A tyrosine on a long helix, among mostly nonpolar neighbors, marks this site on the regulatory protein IclR from Desulfovibrionaceae. The binder is a helical miniprotein of 69 residues. All structures and binding outcomes here are computed, and none is measured.

Target sequence: MIAIRKRFFKPGKESRALSILEGVHACSRVSQSELGHKAGLSGAMVNKYVRELQDAGVLTLTPVNGKAYAYGLTPDGEQTRRNLLGQFCAEIVQIYSALKESVRAKIEPLREEGLLSLALFGASETCEVVLAALEGTPFRVVAIADNDPAKHGQSFRGHVVVPPQLLEKIPCQAVIITSFGRQDEIYEQLTALAVTKNLQIVRL

Starting binder sequence: MSEEKSSEEKLEERAEKKLEKAINDPDLDEKERKVFRKVLEIWRNGSLGPVKEAAAPYMKAIKEFVERE

Computed backbone of the complex, before any changes:
């Protein structure tokens, strides 16, 4: 099992430092209020983080006209900003790879049982990752379904999105739920179909 | 003076290598390759906003996966 650190996708010191340093990098006259908005911080907490970054030699605060100030990044501050940005980029790749591997692990029992004909329920970004994880495997995606009528008839990665009712007539051996946020709802919706059709339901 | 490769610099080098490995993975589809190439290109000379925009096709799936953990 690969341990993935989630420093930028959960609230934390590194995520907030990156937001502040990026805000200063984009605009030396950025307000403390705007930095707070970007970093998800109150004004008092922004002030605390800014002071910590100043004390670390990362930021400067320079008077402009006696009553206004501009922020600056020191050379160490610019290096810190680039390092945090690189770590954020690496984290995107790491989490995406972990998601793809998690999908492959969840569908592997289907391959072992010879259940290769799949429907995907949820025409979503997660569905796109599942399609990518299936590339080069013997699985066949025979349908993509979604509850949202606005999606019906639309093309999704080479499949026409269908209403769930059509799954009764489509020859699939398993359905993969490709929505993390609606997984329980979709599972309950599919239970009756699974009984009558001898259909496996895969939850991610 | 240290010999340089601070733990932060080592993490940055690992991050770049992971992106390059991901771009060259023969199992990637064309969309995945395009996204990762763009993320790598922006990392070299860019900033946070453009990185988030380049990764947008997968960002919701990534966030939802993290929240399930």
């Amino acid at each position: 099992m690969i341990a993935i650190r989630k420093r930028f996708f959960k609230p934390g010191k590194e995520s907030r430092a990156l937001s502040i340093l990026e805000g200063v990098h984009a605009c030396s006259r950025v307000s403390q209020s705007e930095l707070g908005h970007k970093a998800g911080l109150s004004g008092a907490m922004v002030n605390k983080y800014v002071r910590e970054l100043q004390d670390a030699g990362v930021l400067t605060l320079t008077p402009v006209n006696g009553k206004a100030y501009a922020y600056g990044l020191t050379p160490d501050g610019e290096q810190t900003r680039r390092n945090l940005l690189g770590q954020f980029c690496a984290e995107i790749v790491q989490i995406y790879s972990a998601l793809k591997e998690s999908v492959r692990a969840k569908i592997e029992p289907l391959r072992e049982e010879g259940l290769l004909s799949l429907a995907l329920f949820g025409a979503s970004e997660t569905c796109e990752v599942v399609l990518a994880a299936l590339e080069g495997t013997p699985f066949r995606v025979v349908a993509i379904a979604d509850n949202d009528p606005a999606k019906h008839g639309q093309s999704f990665r080479g499949h026409v999105v269908v209403p769930p009712q059509l799954l009764e007539k489509i020859p699939c051996q398993a359905v993969i739920i490709t929505s993390f946020g609606r997984q329980d709802e979709i599972y309950e919706q599919l239970t009756a179909l699974a009984v009558t059709k001898n259909l496996q339901i895969v939850r991610l | 003076m240290s010999e340089e490769k601070s733990s932060e610099e080592k993490l940055e080098e690992r991050a770049e290598k992971k992106l390059e490995k991901a771009i060259n993975d023969p199992d990637l589809d064309e969309k995945e390759r395009k996204v990762f190439r763009k993320v790598l290109e922006i990392w070299r000379n860019g900033s946070l906003g453009p990185v988030k925009e380049a990764a947008a096709p997968y960002m919701k799936a990534i966030k939802e996966f993290v929240e399930r953990e």

Each variant is compared with the parent sequence, the best design up to that point. Substituted residues belong to the binder, and their contact partners to the target.

## Variant 1

Lys60Gly removes a helix 4 side chain that lies against target Glu125. Predicted binding is essentially unchanged, and the parent sequence stays. Glycine keeps the backbone hydrogen bond to Glu125, suggesting that the side chain adds little.

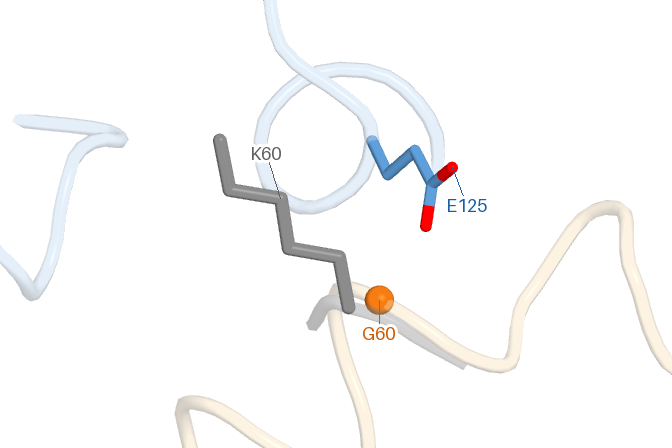
Lys60Gly beside Glu125, with the old side chain gray, the new one orange and target residues blue. Here and below, any dashes link polar atoms that lie close in one sampled model; the discussion ignores those that don't recur across predictions.

## Variant 2

Tyr58Asp replaces a loop residue resting against target Tyr96. A large predicted loss follows, with no reliable placement of the binder. Aspartate probably fails to cover the ring and brings negative charge near target Glu125 and Glu128.

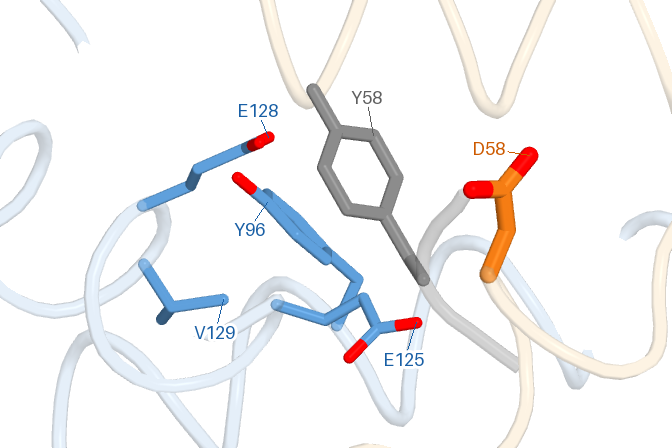
Tyr58Asp with target Tyr96, Glu125, Glu128 and Val129.

## Variant 3

Ala61Arg enlarges a helix 4 residue that touches target Glu125 and Thr126 and hydrogen-bonds to Glu125 through its backbone. The predicted loss is large, and the binding mode becomes uncertain. Despite the complementary charge, there is probably too little room for arginine.

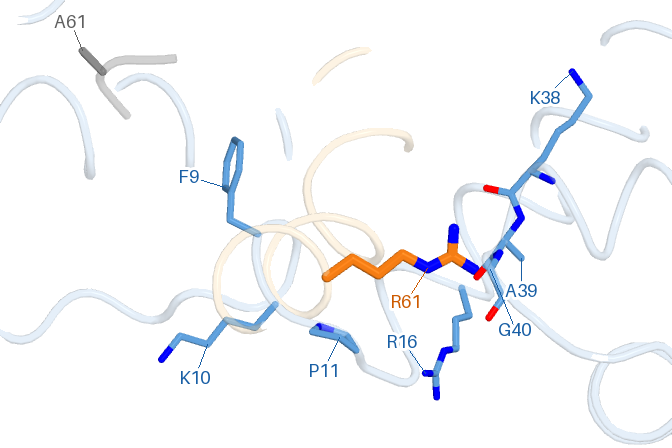
Ala61Arg, superimposed on the parent's pose, with target Phe9, Lys10, Arg16 and Lys38.

## Variant 4

Asp29Thr, Lys31Glu and Trp43Tyr come together. Asp29 pairs with target Arg157 but sits near Glu135; Lys31 pairs with Glu128 but sits near Arg157; Trp43 covers Gly86 and Cys89. The result is a large predicted gain, making this the parent sequence.

Thr29 lies against Ala132 and Glu135, Glu31 grazes Arg157, and Tyr43 adds Leu85 to the tryptophan's contacts. Relief of two like-charge repulsions may contribute, although no substitution can be credited alone.

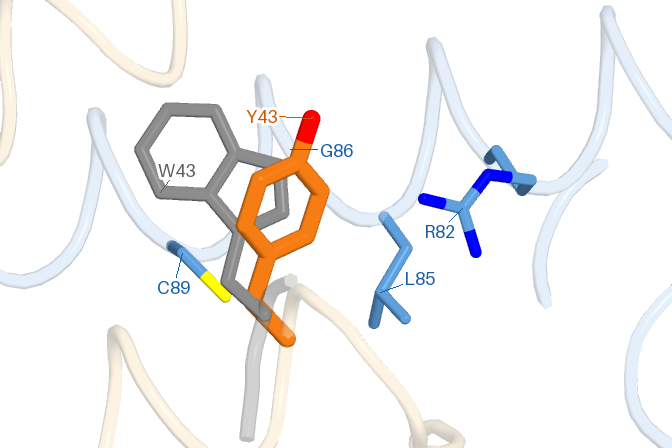
Trp43Tyr with target Arg82, Leu85, Gly86 and Cys89.

## Variant 5

Leu28Phe alters a loop residue that only brushes target Lys100. It gives a clear predicted gain and is carried forward. The new ring reaches Tyr96, probably burying more of its aromatic surface.

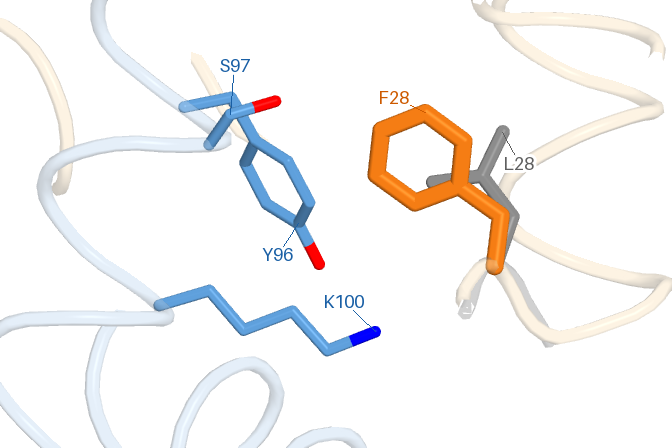
Leu28Phe with target Tyr96, Ser97 and Lys100.

## Variant 6

Phe28Thr and Phe65Ile remove two rings, one against target Tyr96, the other in helix 4 among Ile95, Ala98, Leu99, Ser102 and Phe180. The pair brings a large predicted loss and no dependable complex. Smaller, β-branched side chains plausibly leave both surfaces poorly covered.

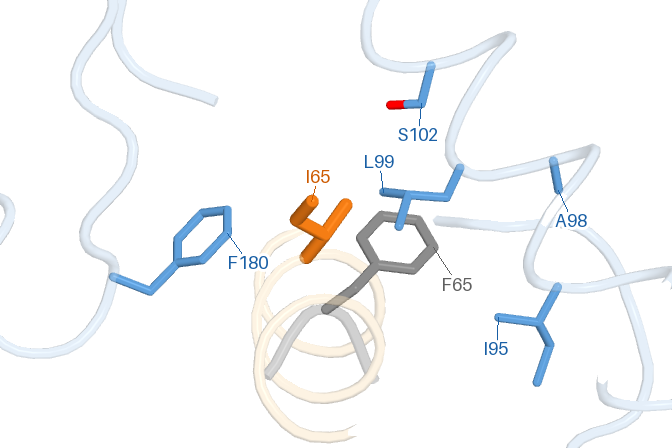
Phe65Ile with target Ile95, Ala98, Leu99, Ser102 and Phe180.

## Variant 7

Glu31Met changes a residue now salt-bridged to target Arg157, while Val51Lys changes a helix 3 contact with Leu85, Phe88 and Cys89. A large loss is predicted, and the binder's position is unresolved. Burying lysine in a nonpolar patch is a likely cost, as is losing the ion pair.

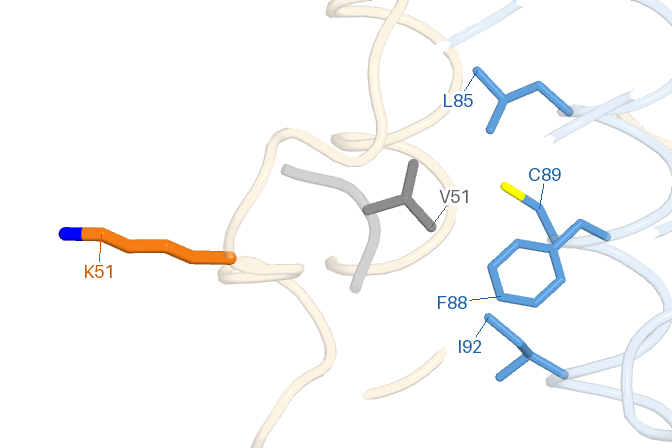
Val51Lys, overlaid on the parent's pose, with target Leu85, Phe88, Cys89 and Ile92.

## Variant 8

Gly46Ile, Val51Phe and Lys52Val affect a loop glycine whose backbone bonds to target Arg81, the valine in the Leu85 patch, and a lysine against Phe88. This set also incurs a large predicted loss, without a trustworthy pose. Phenylalanine may crowd the patch, or isoleucine may strain the loop.

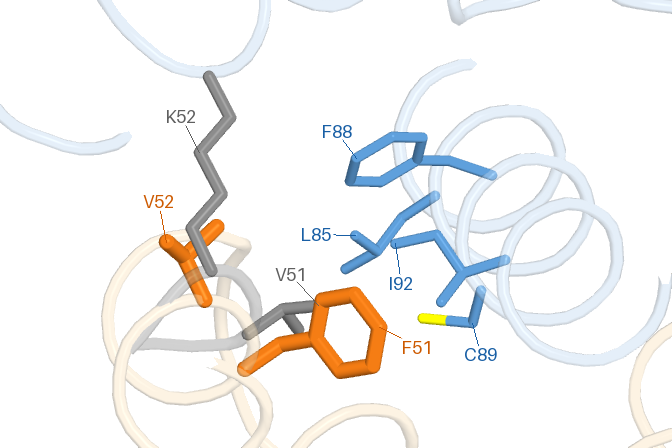
Val51Phe and Lys52Val with target Leu85, Phe88, Cys89 and Ile92.

## Variant 9

Glu12Gln, Glu32Asp and Met59Lys are combined. Glu12 bonds to target Gln79 and Arg82, Glu32 to Tyr96 and Lys100, and Met59 touches Phe9 and Ile92. The outcome is a large predicted loss, with no settled binding mode. A neutralized salt bridge, a shortened acid and a charge on nonpolar surface could each contribute.

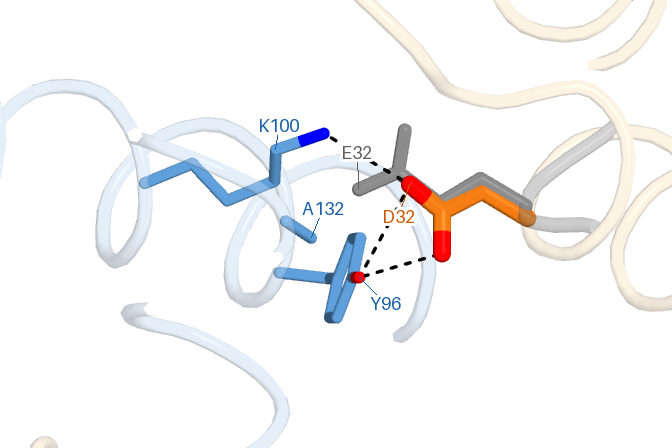
Glu32Asp with target Tyr96, Lys100 and Ala132.

## Variant 10

Glu8Gly removes a helix 1 side chain at a position hydrogen-bonded to target Thr80 and Asn83, and Tyr58Ile changes the loop contact with Tyr96. Together they yield a clear predicted gain and become the parent sequence.

Gly8 hardly reaches Gln79 and Asn83, Ile58 still meets Tyr96, and binder Glu12 lies closer against Arg82. These contacts do not readily explain the gain, but position 58 evidently need not be aromatic.

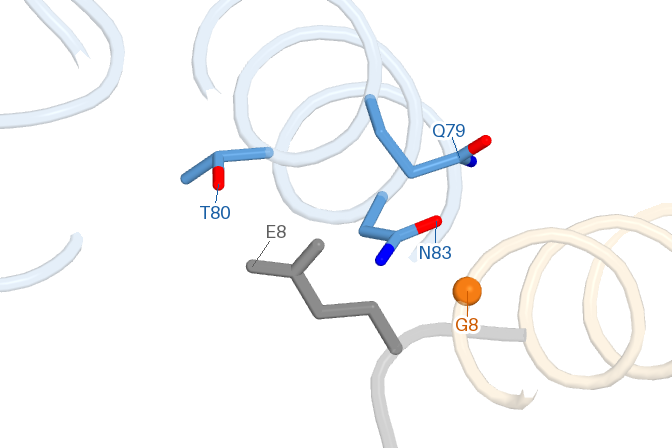
Glu8Gly with target Gln79, Thr80 and Asn83.

## Variant 11

Leu11Ile, Asp27Glu and Phe65Leu alter, respectively, a contact with target Asn83, a loop residue bonded to Lys100 and Arg104, and the ring between Ile95 and Phe180. A clear predicted loss results.

Ile11 adds Gln87, and Glu27 keeps its bonds but approaches like-charged Glu101. Leu65 gains Thr126 while giving up Ile95, Ala98 and Ser102. Repulsion and a less well filled pocket are both plausible causes.

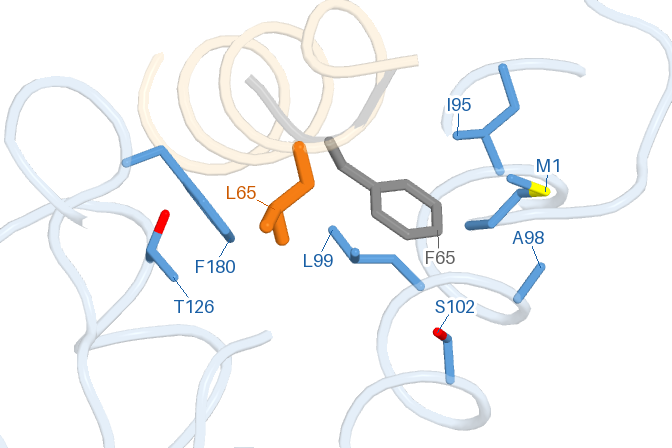
Phe65Leu with target Ile95, Ala98, Leu99, Ser102, Thr126 and Phe180.

## Variant 12

Ile62Val trims a helix 4 residue among target Phe9, Ile92, Ile95 and Tyr96; Glu69His changes the C-terminus, which skims Lys6. The prediction hardly moves, so neither is retained. Val62 loses Ile92, while His69 makes a backbone hydrogen bond to Lys6. Both effects may simply be small.

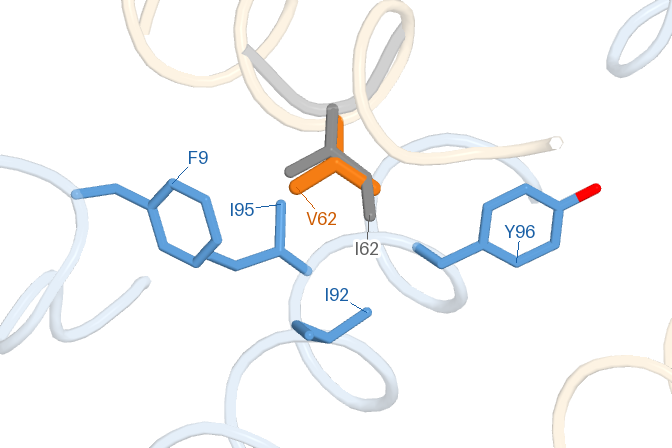
Ile62Val with target Phe9, Ile92, Ile95 and Tyr96.

## Variant 13

Glu32Asn and Ile58Val shorten two neighbors of target Tyr96, the first also salt-bridged to Lys100. The variant shows a clear predicted loss. Both new residues still touch Tyr96, and Asn32 keeps the hydrogen bond, but not the salt bridge. Binder Asp27 pairs with Lys100 instead, apparently without making up for the changes.

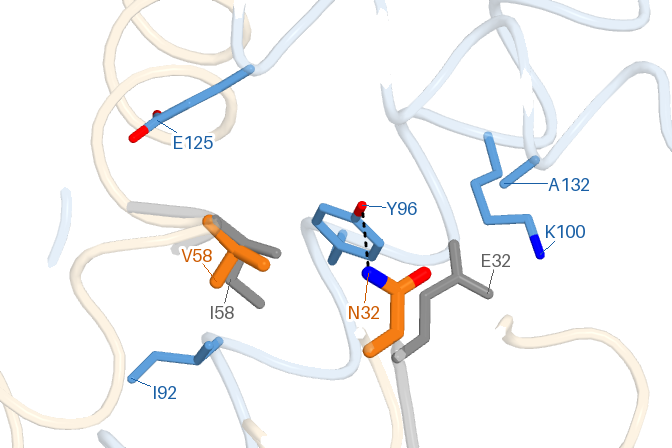
Glu32Asn and Ile58Val with target Ile92, Tyr96 and Lys100.

## Variant 14

Leu19Ile, Glu32Ala and Ala56Gln change a contact with target Val93, the partner of Tyr96 and Lys100, and a residue at the fringe of Glu125. Here the predicted loss is large.

Ile19 adds Cys89 and Gln56 stays peripheral. Ala32 touches Tyr96 but forms neither polar bond, and binder Glu31 loses its pairing with Arg157. The missing polar interactions are the likeliest explanation, though none is tested alone.

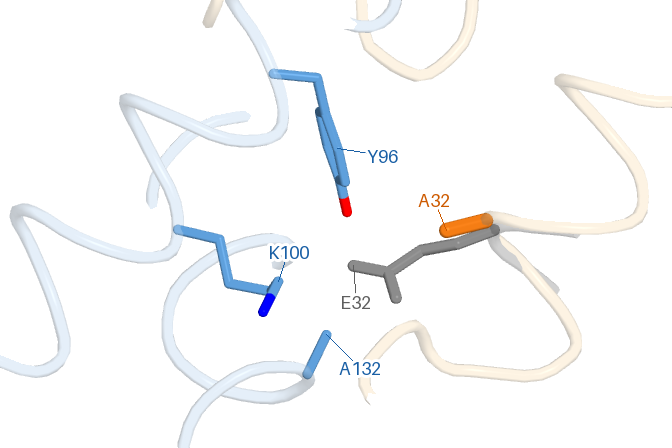
Glu32Ala with target Tyr96, Lys100 and Ala132.

## Variant 15

Lys60Gly and Glu69His revisit the lysine against target Glu125 and the terminus near Lys6. There is no appreciable predicted change, and the parent sequence stands. Gly60 and His69 make backbone hydrogen bonds to those partners, consistent with side chains mattering little here.

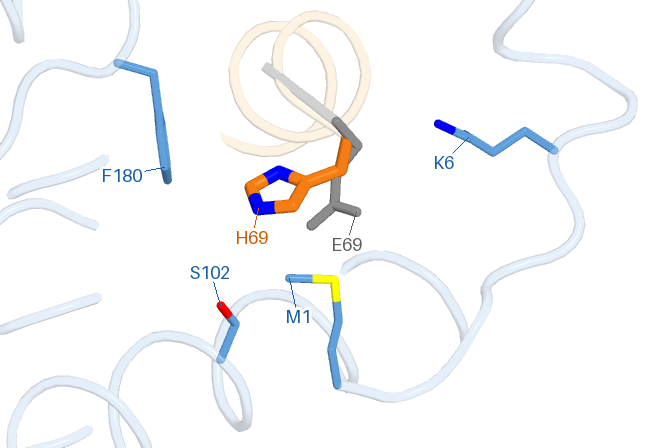
Glu69His with target Met1, Lys6, Ser102 and Phe180.

## What the predictions favor

The best design is variant 10, a large predicted gain over the start, with a confidently modelled interface. It carries Glu8Gly, Leu28Phe, Asp29Thr, Lys31Glu, Trp43Tyr and Tyr58Ile.

Final binder sequence: MSEEKSSGEKLEERAEKKLEKAINDPDFTEEERKVFRKVLEIYRNGSLGPVKEAAAPIMKAIKEFVERE

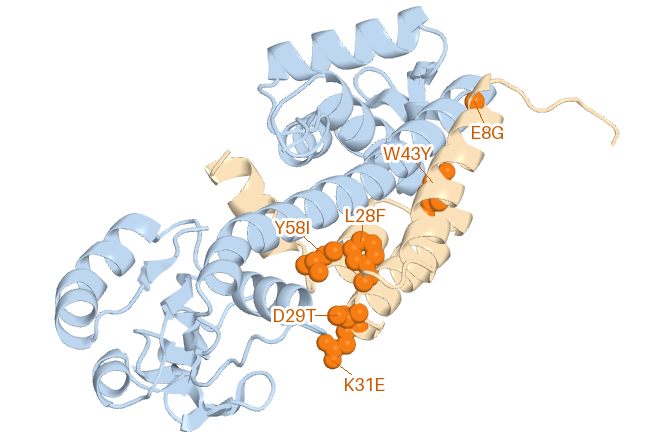
The final complex, with the target pale blue, the binder pale orange and side chains differing from the start as orange spheres.

The predictions favor surrounding target Tyr96 with nonpolar binder side chains: Phe28, Phe36, Ile58 and Ile62. A glutamate at binder position 32 reaches both that tyrosine's hydroxyl and target Lys100. Binder Tyr43, Leu48 and a compact Val51 cover the patch around target Leu85, Phe88 and Cys89, while Phe65 fills the space between target Ile95 and Phe180.

At the rim, the favored design offers acids to target Arg82, Arg104 and Arg157, and neutral Thr29 to target Glu135. Binder positions 60 and 69 appear tolerant. The predictions argue against aspartate at 58 and arginine at 61. Less certainly, since these substitutions came in groups, they disfavor lysine at 51 or 59, bulk at 51, shortening Glu32 and removing the ring at 65.